# Mutating a nanobody against a DapH/DapD/GlmU-related protein

The target is a DapH/DapD/GlmU-related protein from Algoriphagus, possibly a single domain of it.

Target sequence: MKEDIHQFQFDVFPFSFLGPKTQIGTGVLINTRASVHHESTVGEFSEIGPGAMLLGASKIGKKCRIGAGAVILPGVELGDEVIVGAGAVVTKSFLEKEW

Starting nanobody, numbered sequentially along the chain like the target: QVQLVESGGGVVQPGRSLRLSCAASGSTSTIASEGWYRQAPGKQRELVASINFLFGTINYADSVKGRFTISRDNSKNTMYLQMNSLKPEDTAVYYCYARTYRRIGGVIMPTSDYWGQGTQVTVSS

Here is the predicted structure of the unmutated complex.
């Protein structure tokens, strides 16, 4: 983000939820009705689609695209630049070196 | 593994054309995006053109828009960069690039980046 120097700046749209102890990176977009539950982490420049749910302690890397209505189950960890399809339910972690 | 081999570079006069080729081999069915980068002496490597197969989009650097065209022949597994109206500032080593992806259910994730060896393009009188 060449013109954005705010370390914790991110966008949150209406009807969304951010739970306690969440960590949201610079440049993140949290779209309408999305929820990021307690202790979850969202890496910088990721986009959380409308109505998507990041359940407790989930970890999303940098520059991810989480599709509308997707559900990331508790504790699931996704690496950088991961794309999750709309409506998908992600039940296991996908880190760069696991596959 | 993916191997990328560029060809078609050379020395040409300003205003002329060149066509670069990038032949891909190996596990090419997993390529989700391809592109061309260039690096001039003393400068950082910069994107020239790219094709993203996931979204069906093509992007060009502003400095080459209208002059360069990226394309692909799927039957030959070969990507091309048609470079028209070449200028001295286009002088650089041109690298082809591919990124592989894996899909598991509803999740698409990057797996590896691959680079060609580079081919020199020199535009001079």
């Amino acid at each position: 983000m060449k013109e954005d120097i705010h370390q914790f700046q991110f966008d949150v749209f209406p009807f969304s939820f951010l739970g306690p102890k969440t960590q949201i990176g610079t440049g993140v977009l949290i779209n309408t009705r999305a929820s990021v539950h307690h202790e979850s982490t969202v890496g910088e420049f990721s986009e959380i689609g409308p109505g998507a749910m990041l359940l407790g302690a989930s970890k999303i890397g940098k520059k991810c695209r989480i599709g509308a209505g997707a559900v990331i189950l508790p504790g699931v960890e996704l690496g950088d630049e991961v794309i999750v399809g709309a409506g998908a339910v992600v039940t296991k972690s996908f880190l760069e070196k696991e596959w | 593994q993916v191997q990328l081999v560029e060809s078609g570079g050379g020395v040409v006069q300003p205003g002329r054309s060149l066509r670069l080729s990038c032949a891909a081999s190996g596990s090419t069915s997993t390529i989700a995006s391809e592109g061309w980068y260039r690096q001039a002496p003393g400068k950082q490597r910069e994107l020239v053109a790219s094709i993203n197969f996931l979204f069906g989009t093509i992007n060009y650097a502003d400095s080459v828009k209208g002059r360069f065209t990226i394309s692909r022949d799927n039957s030959k597994n070969t990507m091309y960069l048609q470079m028209n109206s070449l200028k001295p500032e286009d002088t650089a080593v041109y690298y082809c690039y591919a990124r592989t992806y894996r899909r598991i259910g509803g999740v698409i994730m990057p797996t590896s980046d691959y680079w060609g060896q580079g081919t020199q393009v020199t535009v001079s009188s």

Every structure and effect described here comes from computer prediction, and none has been measured.

1. The nanobody's S33, in CDR1, has no consistent contact with the target. What does S33I do? The mutation is expected to hurt, so the starting design remains the current lead. The variant cannot be placed on the target with confidence. Serine had no contact to lose, and the interface offers no explanation.

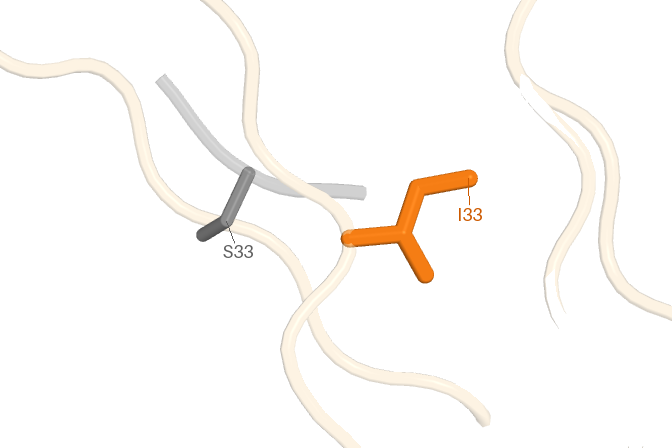
S33I is shown with no target residue near enough to draw; in the close-ups, the old side chain is gray, the new one orange and target residues blue. These views use one predicted model apiece and draw its polar contacts as dashes; the description keeps to bonds found in a majority of the models.

2. In CDR3, P110 rests against the target's E81. How does P110M fare? It is expected to hurt and is dropped. No reliable binding pose emerges. Proline's ring restricts the backbone, so a flexible methionine may leave the loop less able to hold its binding shape.

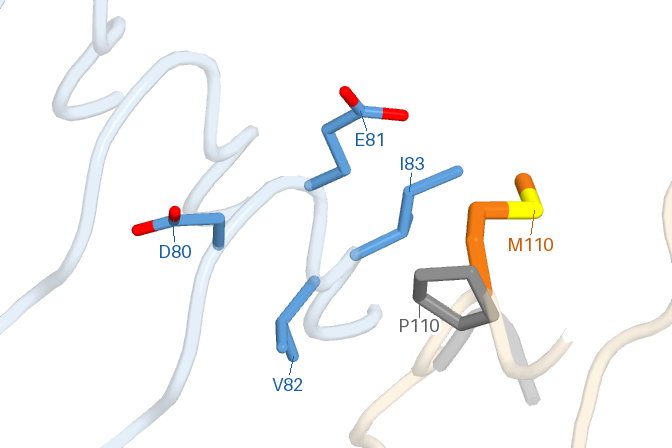
P110M is laid onto the earlier design's pose, beside the target's D80, E81, V82 and I83.

3. G106 in CDR3 forms a backbone-to-backbone hydrogen bond with the target's G85. What happens when G106L gives it a side chain? Little change is expected, and the current lead stays. Leucine keeps the bond and touches the target's A88, while the nanobody's V107 loses contact with the target's V90. The gain and loss may cancel, or both may matter little.

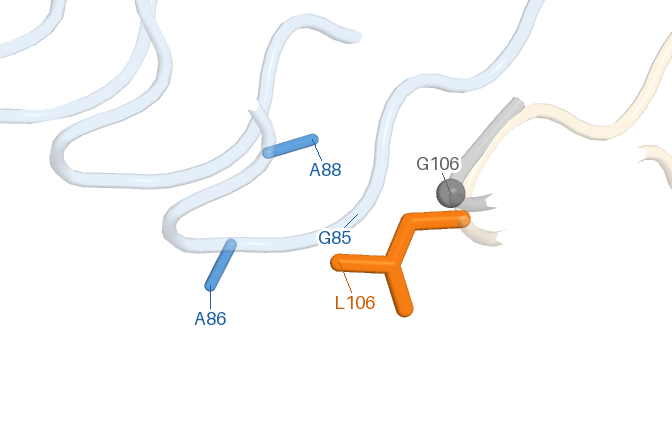
G106L is shown with the target's G85, A86 and A88.

4. M109, also in CDR3, lies against the target's F94. Does M109I make a difference? This mutation is expected to help, and the variant becomes the current lead. Isoleucine touches the same F94, so the contacts alone do not explain the gain. It is less flexible than methionine and branches at the β-carbon, which may steady an extended backbone while keeping a hydrophobic surface against the ring.

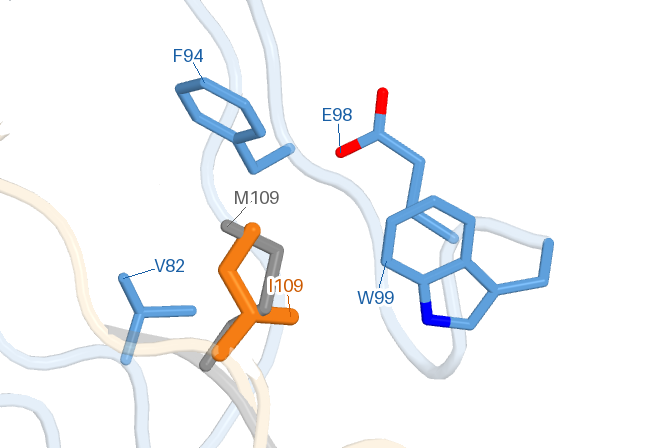
M109I is shown with the target's V82, F94, E98 and W99.

5. In the current lead, CDR3's V107 touches the target's V84 and F94. What follows from V107T, which swaps a methyl group for a hydroxyl? The swap is expected to hurt badly and is not kept. The variant's position on the target becomes uncertain. Threonine has nearly the shape of valine, so polarity is the likely cause: burying a hydroxyl among hydrophobic side chains costs it its hydrogen bonds to water.

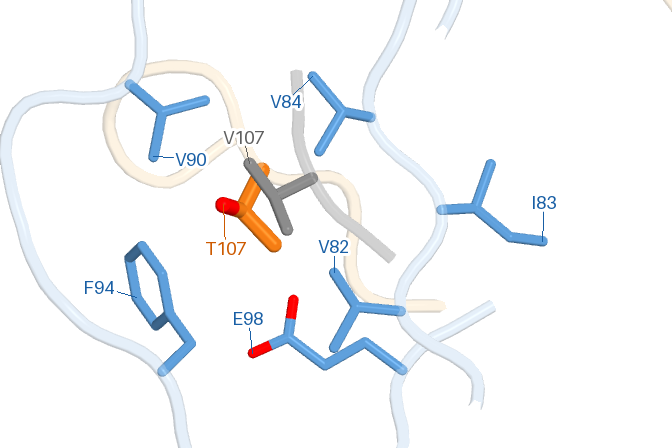
V107T is shown with the target's V82, I83, V84, V90, F94 and E98.

6. The nanobody's G106 still bonds through its backbone to the target's G85. How does G106D, which adds a negative charge, compare? It is expected to leave binding about the same, and glycine is retained. Like leucine, aspartate preserves the bond and reaches the target's A88. Since such different residues perform alike, this position probably contributes mainly through its backbone.

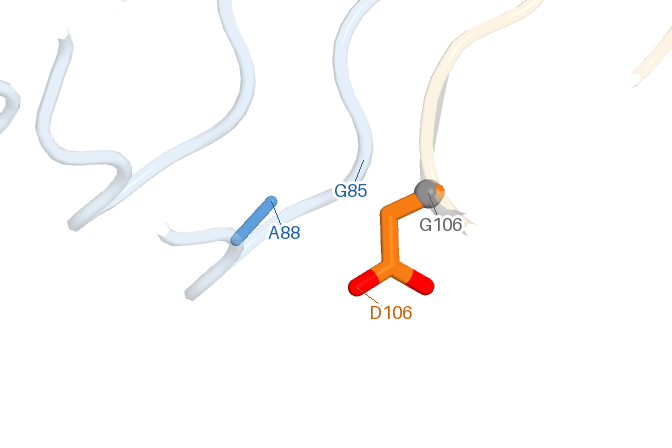
G106D is shown with the target's G85 and A88.

7. The nanobody's P110 now touches both E81 and V82 of the target. What is the effect of P110L? Leucine is expected to hurt severely, and the current lead stands. The prediction settles on no trustworthy pose. As with methionine, hydrophobicity does not seem to substitute for proline's compact shape or its constraint on the backbone.

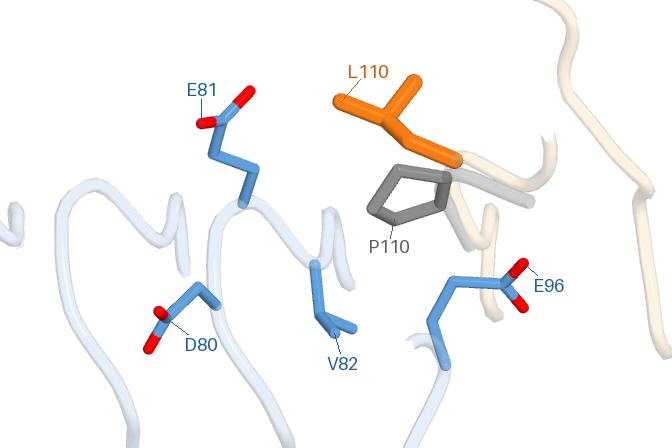
P110L is shown with the target's D80, E81, V82 and E96.

8. I108 in CDR3 makes a backbone hydrogen bond with the backbone of I83, in a target strand. What does an aromatic ring do here, in I108F? It is expected to help, and this variant takes over as the current lead. Phenylalanine keeps the bond and also presses against I83. The nanobody's Y101 now meets I83 too, and its F55 reaches the target's G67, although its V107 loses touch with the target's V84. The ring plausibly completes a hydrophobic cluster around I83.

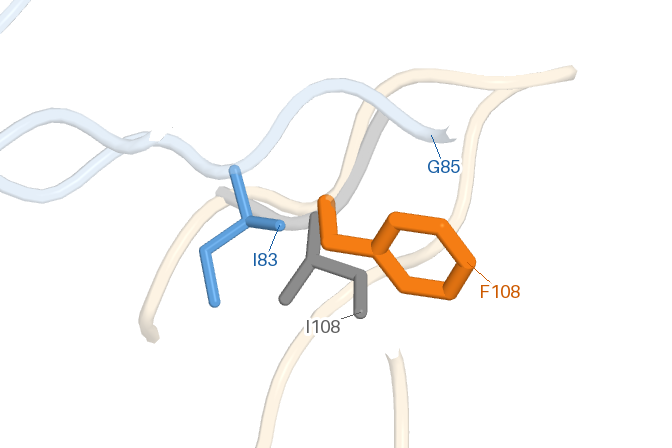
I108F is shown with the target's I83 and G85.

9. I104, earlier in CDR3, leans on the target's F94. Does I104F, which offers one ring to another, alter anything? The expected effect is neutral, so isoleucine stays. Phenylalanine touches F94 and gains no other partner. The site seems to accept either hydrophobic shape without rewarding aromatic character.

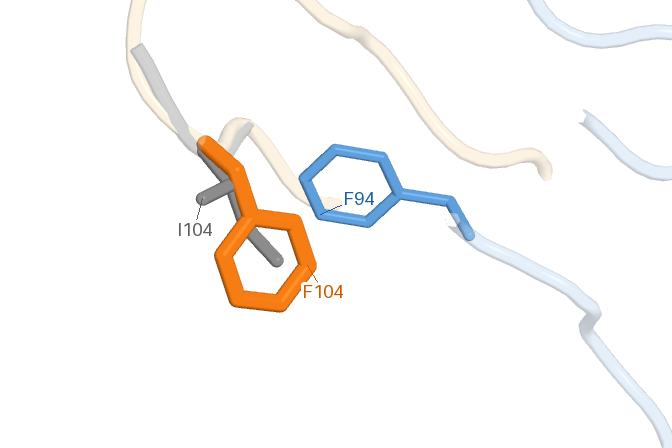
I104F is shown with the target's F94.

10. The nanobody's V107 now sits against the target's V90 and F94. How does the larger side chain of V107F fare? This mutation is expected to hurt greatly and is discarded. No dependable pose is found. The ring probably needs more room than the site offers. Taken with the threonine result, this suggests that position 107 must be both small and nonpolar.

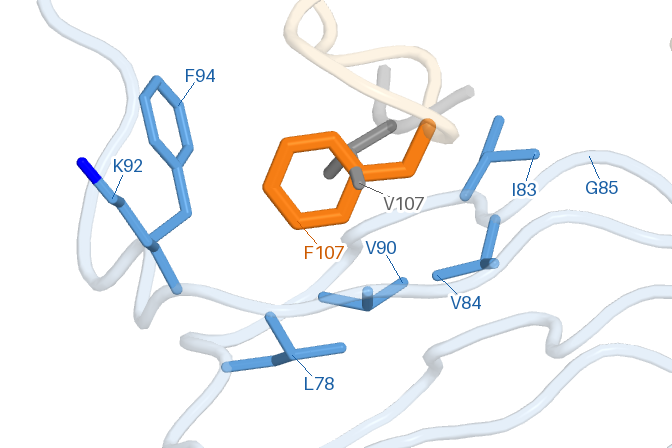
V107F is shown with the target's L78, I83, V84, G85, V90, K92 and F94.

11. The nanobody's F108 meets the target's I83 through both a backbone hydrogen bond and its side chain. What comes of F108L? It is expected to hurt, and phenylalanine remains in the current lead. Leucine keeps both interactions, and the nanobody's V107 even regains the target's V84, so the contacts do not account for the decline. Leucine may simply cover I83 less well than a broad ring does.

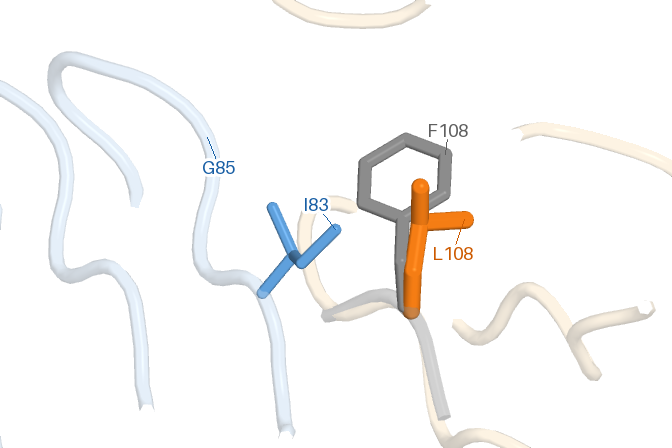
F108L is shown with the target's I83 and G85.

12. The nanobody's I109 rests on the target's F94. What happens when I109A trims it to a methyl group? The trimming is expected to hurt badly, and isoleucine is kept. The variant has no convincing placement on the target. Methionine and isoleucine both reach F94, whereas alanine is probably too short and leaves a gap in the hydrophobic packing.

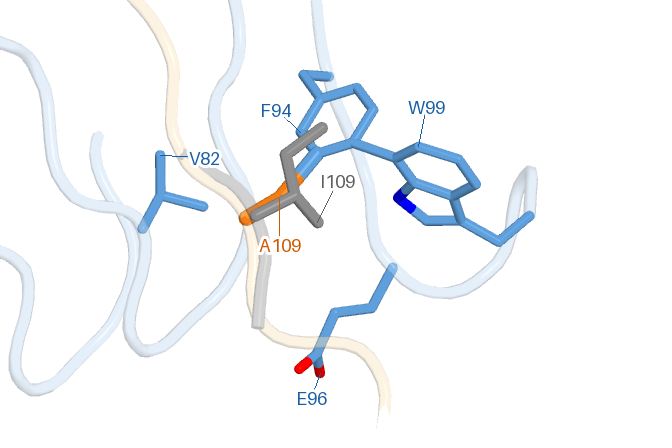
I109A is shown with the target's V82, F94, E96 and W99.

13. The nanobody's F108 still has its backbone bond and side-chain contact with the target's I83. How does the β-branched valine of F108V compare? It is expected to hurt severely and is set aside. The bond survives, but valine's side chain no longer touches I83. The nanobody also loses the contacts of Y101 with the target's I83 and of F55 with its G67, though V107 recovers the target's V84. Isoleucine lacked the same three contacts, suggesting that the cluster needs bulk farther from the backbone, which leucine partly supplies and phenylalanine supplies best.

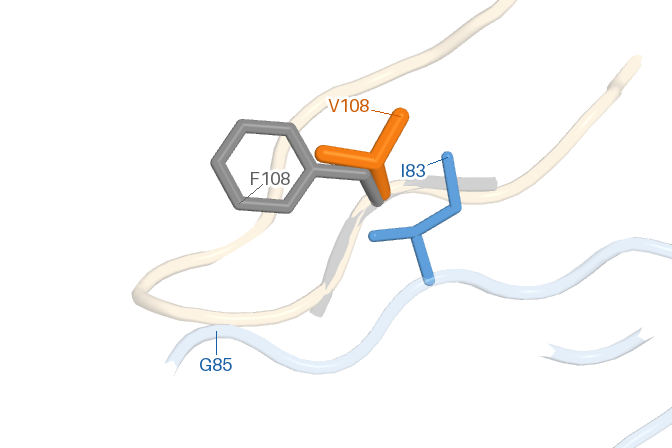
F108V is shown with the target's I83 and G85.

14. In CDR2, L54 also lies against the target's I83. What does L54I, a change to leucine's isomer, do? The mutation is expected to help and is carried forward into the current lead. Isoleucine has the same partner, so the contacts do not reveal why. Moving the branch closer to the backbone may give a closer fit against I83 or steady the loop.

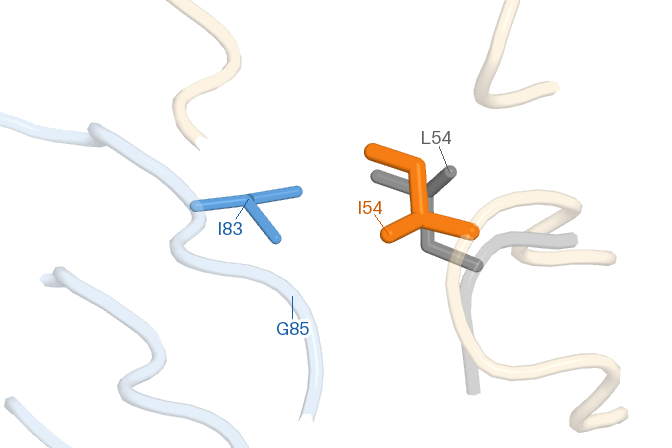
L54I is shown with the target's I83 and G85.

15. The nanobody's P110 continues to touch the target's E81 and V82. With I54 and F108 in place, how does P110L fare? Once again it is expected to hurt greatly, and proline stays. The pose is unreliable, as in round 7. The gains around the target's I83 apparently cannot make up for the shape or rigidity that proline provides.

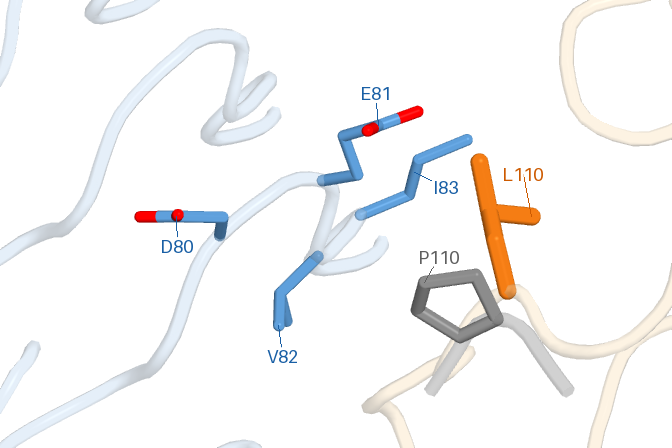
P110L is shown with the target's D80, E81, V82 and I83.

16. R99 in CDR3 forms a salt bridge with the target's E81. What is the effect of R99S? It is expected to hurt badly, leaving the current lead unchanged. Short, uncharged serine makes no lasting contact with the target, and the nanobody's Y101 loses its contact with the target's I83. Arginine likely supplies a charge pair and also helps to position the neighboring part of the loop.

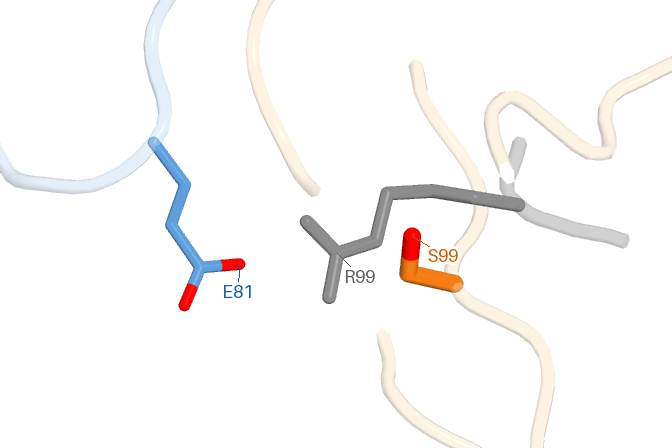
R99S is shown with the target's E81.

17. The nanobody's I104 still touches the target's F94. What does I104F do now that I54 is present? No appreciable change is expected, and the mutation is not adopted. As in round 9, phenylalanine keeps only the F94 contact, which again suggests that its extra bulk adds little.

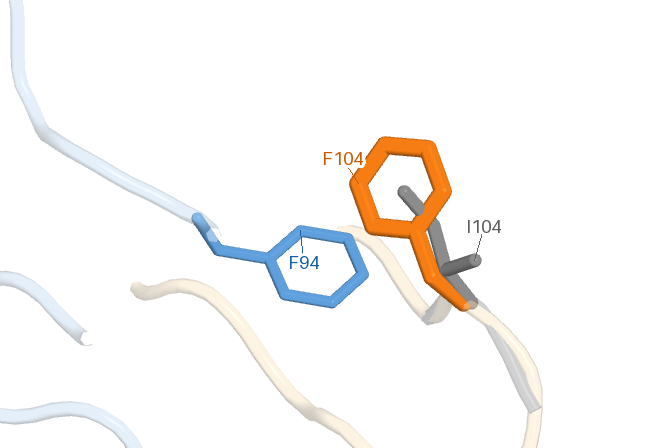
I104F is shown with the target's F94.

The best design overall is the lead from round 14, carrying L54I, I108F and M109I. It is predicted to bind far better than the starting nanobody, although confidence in its modelled interface is only moderate.

Final sequence: QVQLVESGGGVVQPGRSLRLSCAASGSTSTIASEGWYRQAPGKQRELVASINFIFGTINYADSVKGRFTISRDNSKNTMYLQMNSLKPEDTAVYYCYARTYRRIGGVFIPTSDYWGQGTQVTVSS

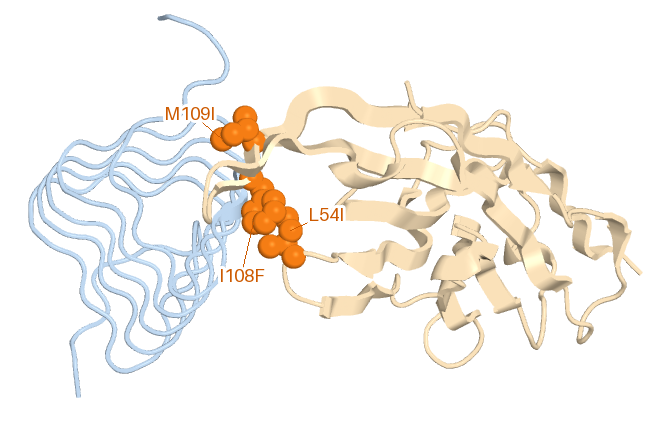
The whole final complex is shown with the target in pale blue, the nanobody in pale orange and the side chains that differ from the start as orange spheres.

The predictions favor a binder that lays CDR3 along the target's V82 to G85 stretch, with backbone hydrogen bonds from binder positions 108 and 106 to the target's I83 and G85, and hydrophobic packing on two patches. Around the target's I83, they favor isoleucine over leucine at binder position 54 and phenylalanine at 108. The binder's F55 and Y101, neither of which was varied, complete this cluster, with F55 also touching the target's R65 and G67. Around the target's F94, they favor a small nonpolar valine at binder position 107, which also meets the target's V90, and isoleucine at 109, which also meets its V82. The target's E81 is best served by a salt bridge from the binder's R99 and by the rigid P110 beside it.

Binder position 104 accepts isoleucine or phenylalanine, and 106 accepts glycine, leucine or aspartate, with little predicted difference. The changes to avoid in the binder are a polar or bulky residue at 107, a smaller side chain at 108 or 109, loss of the arginine at 99 or the proline at 110, and isoleucine at 33.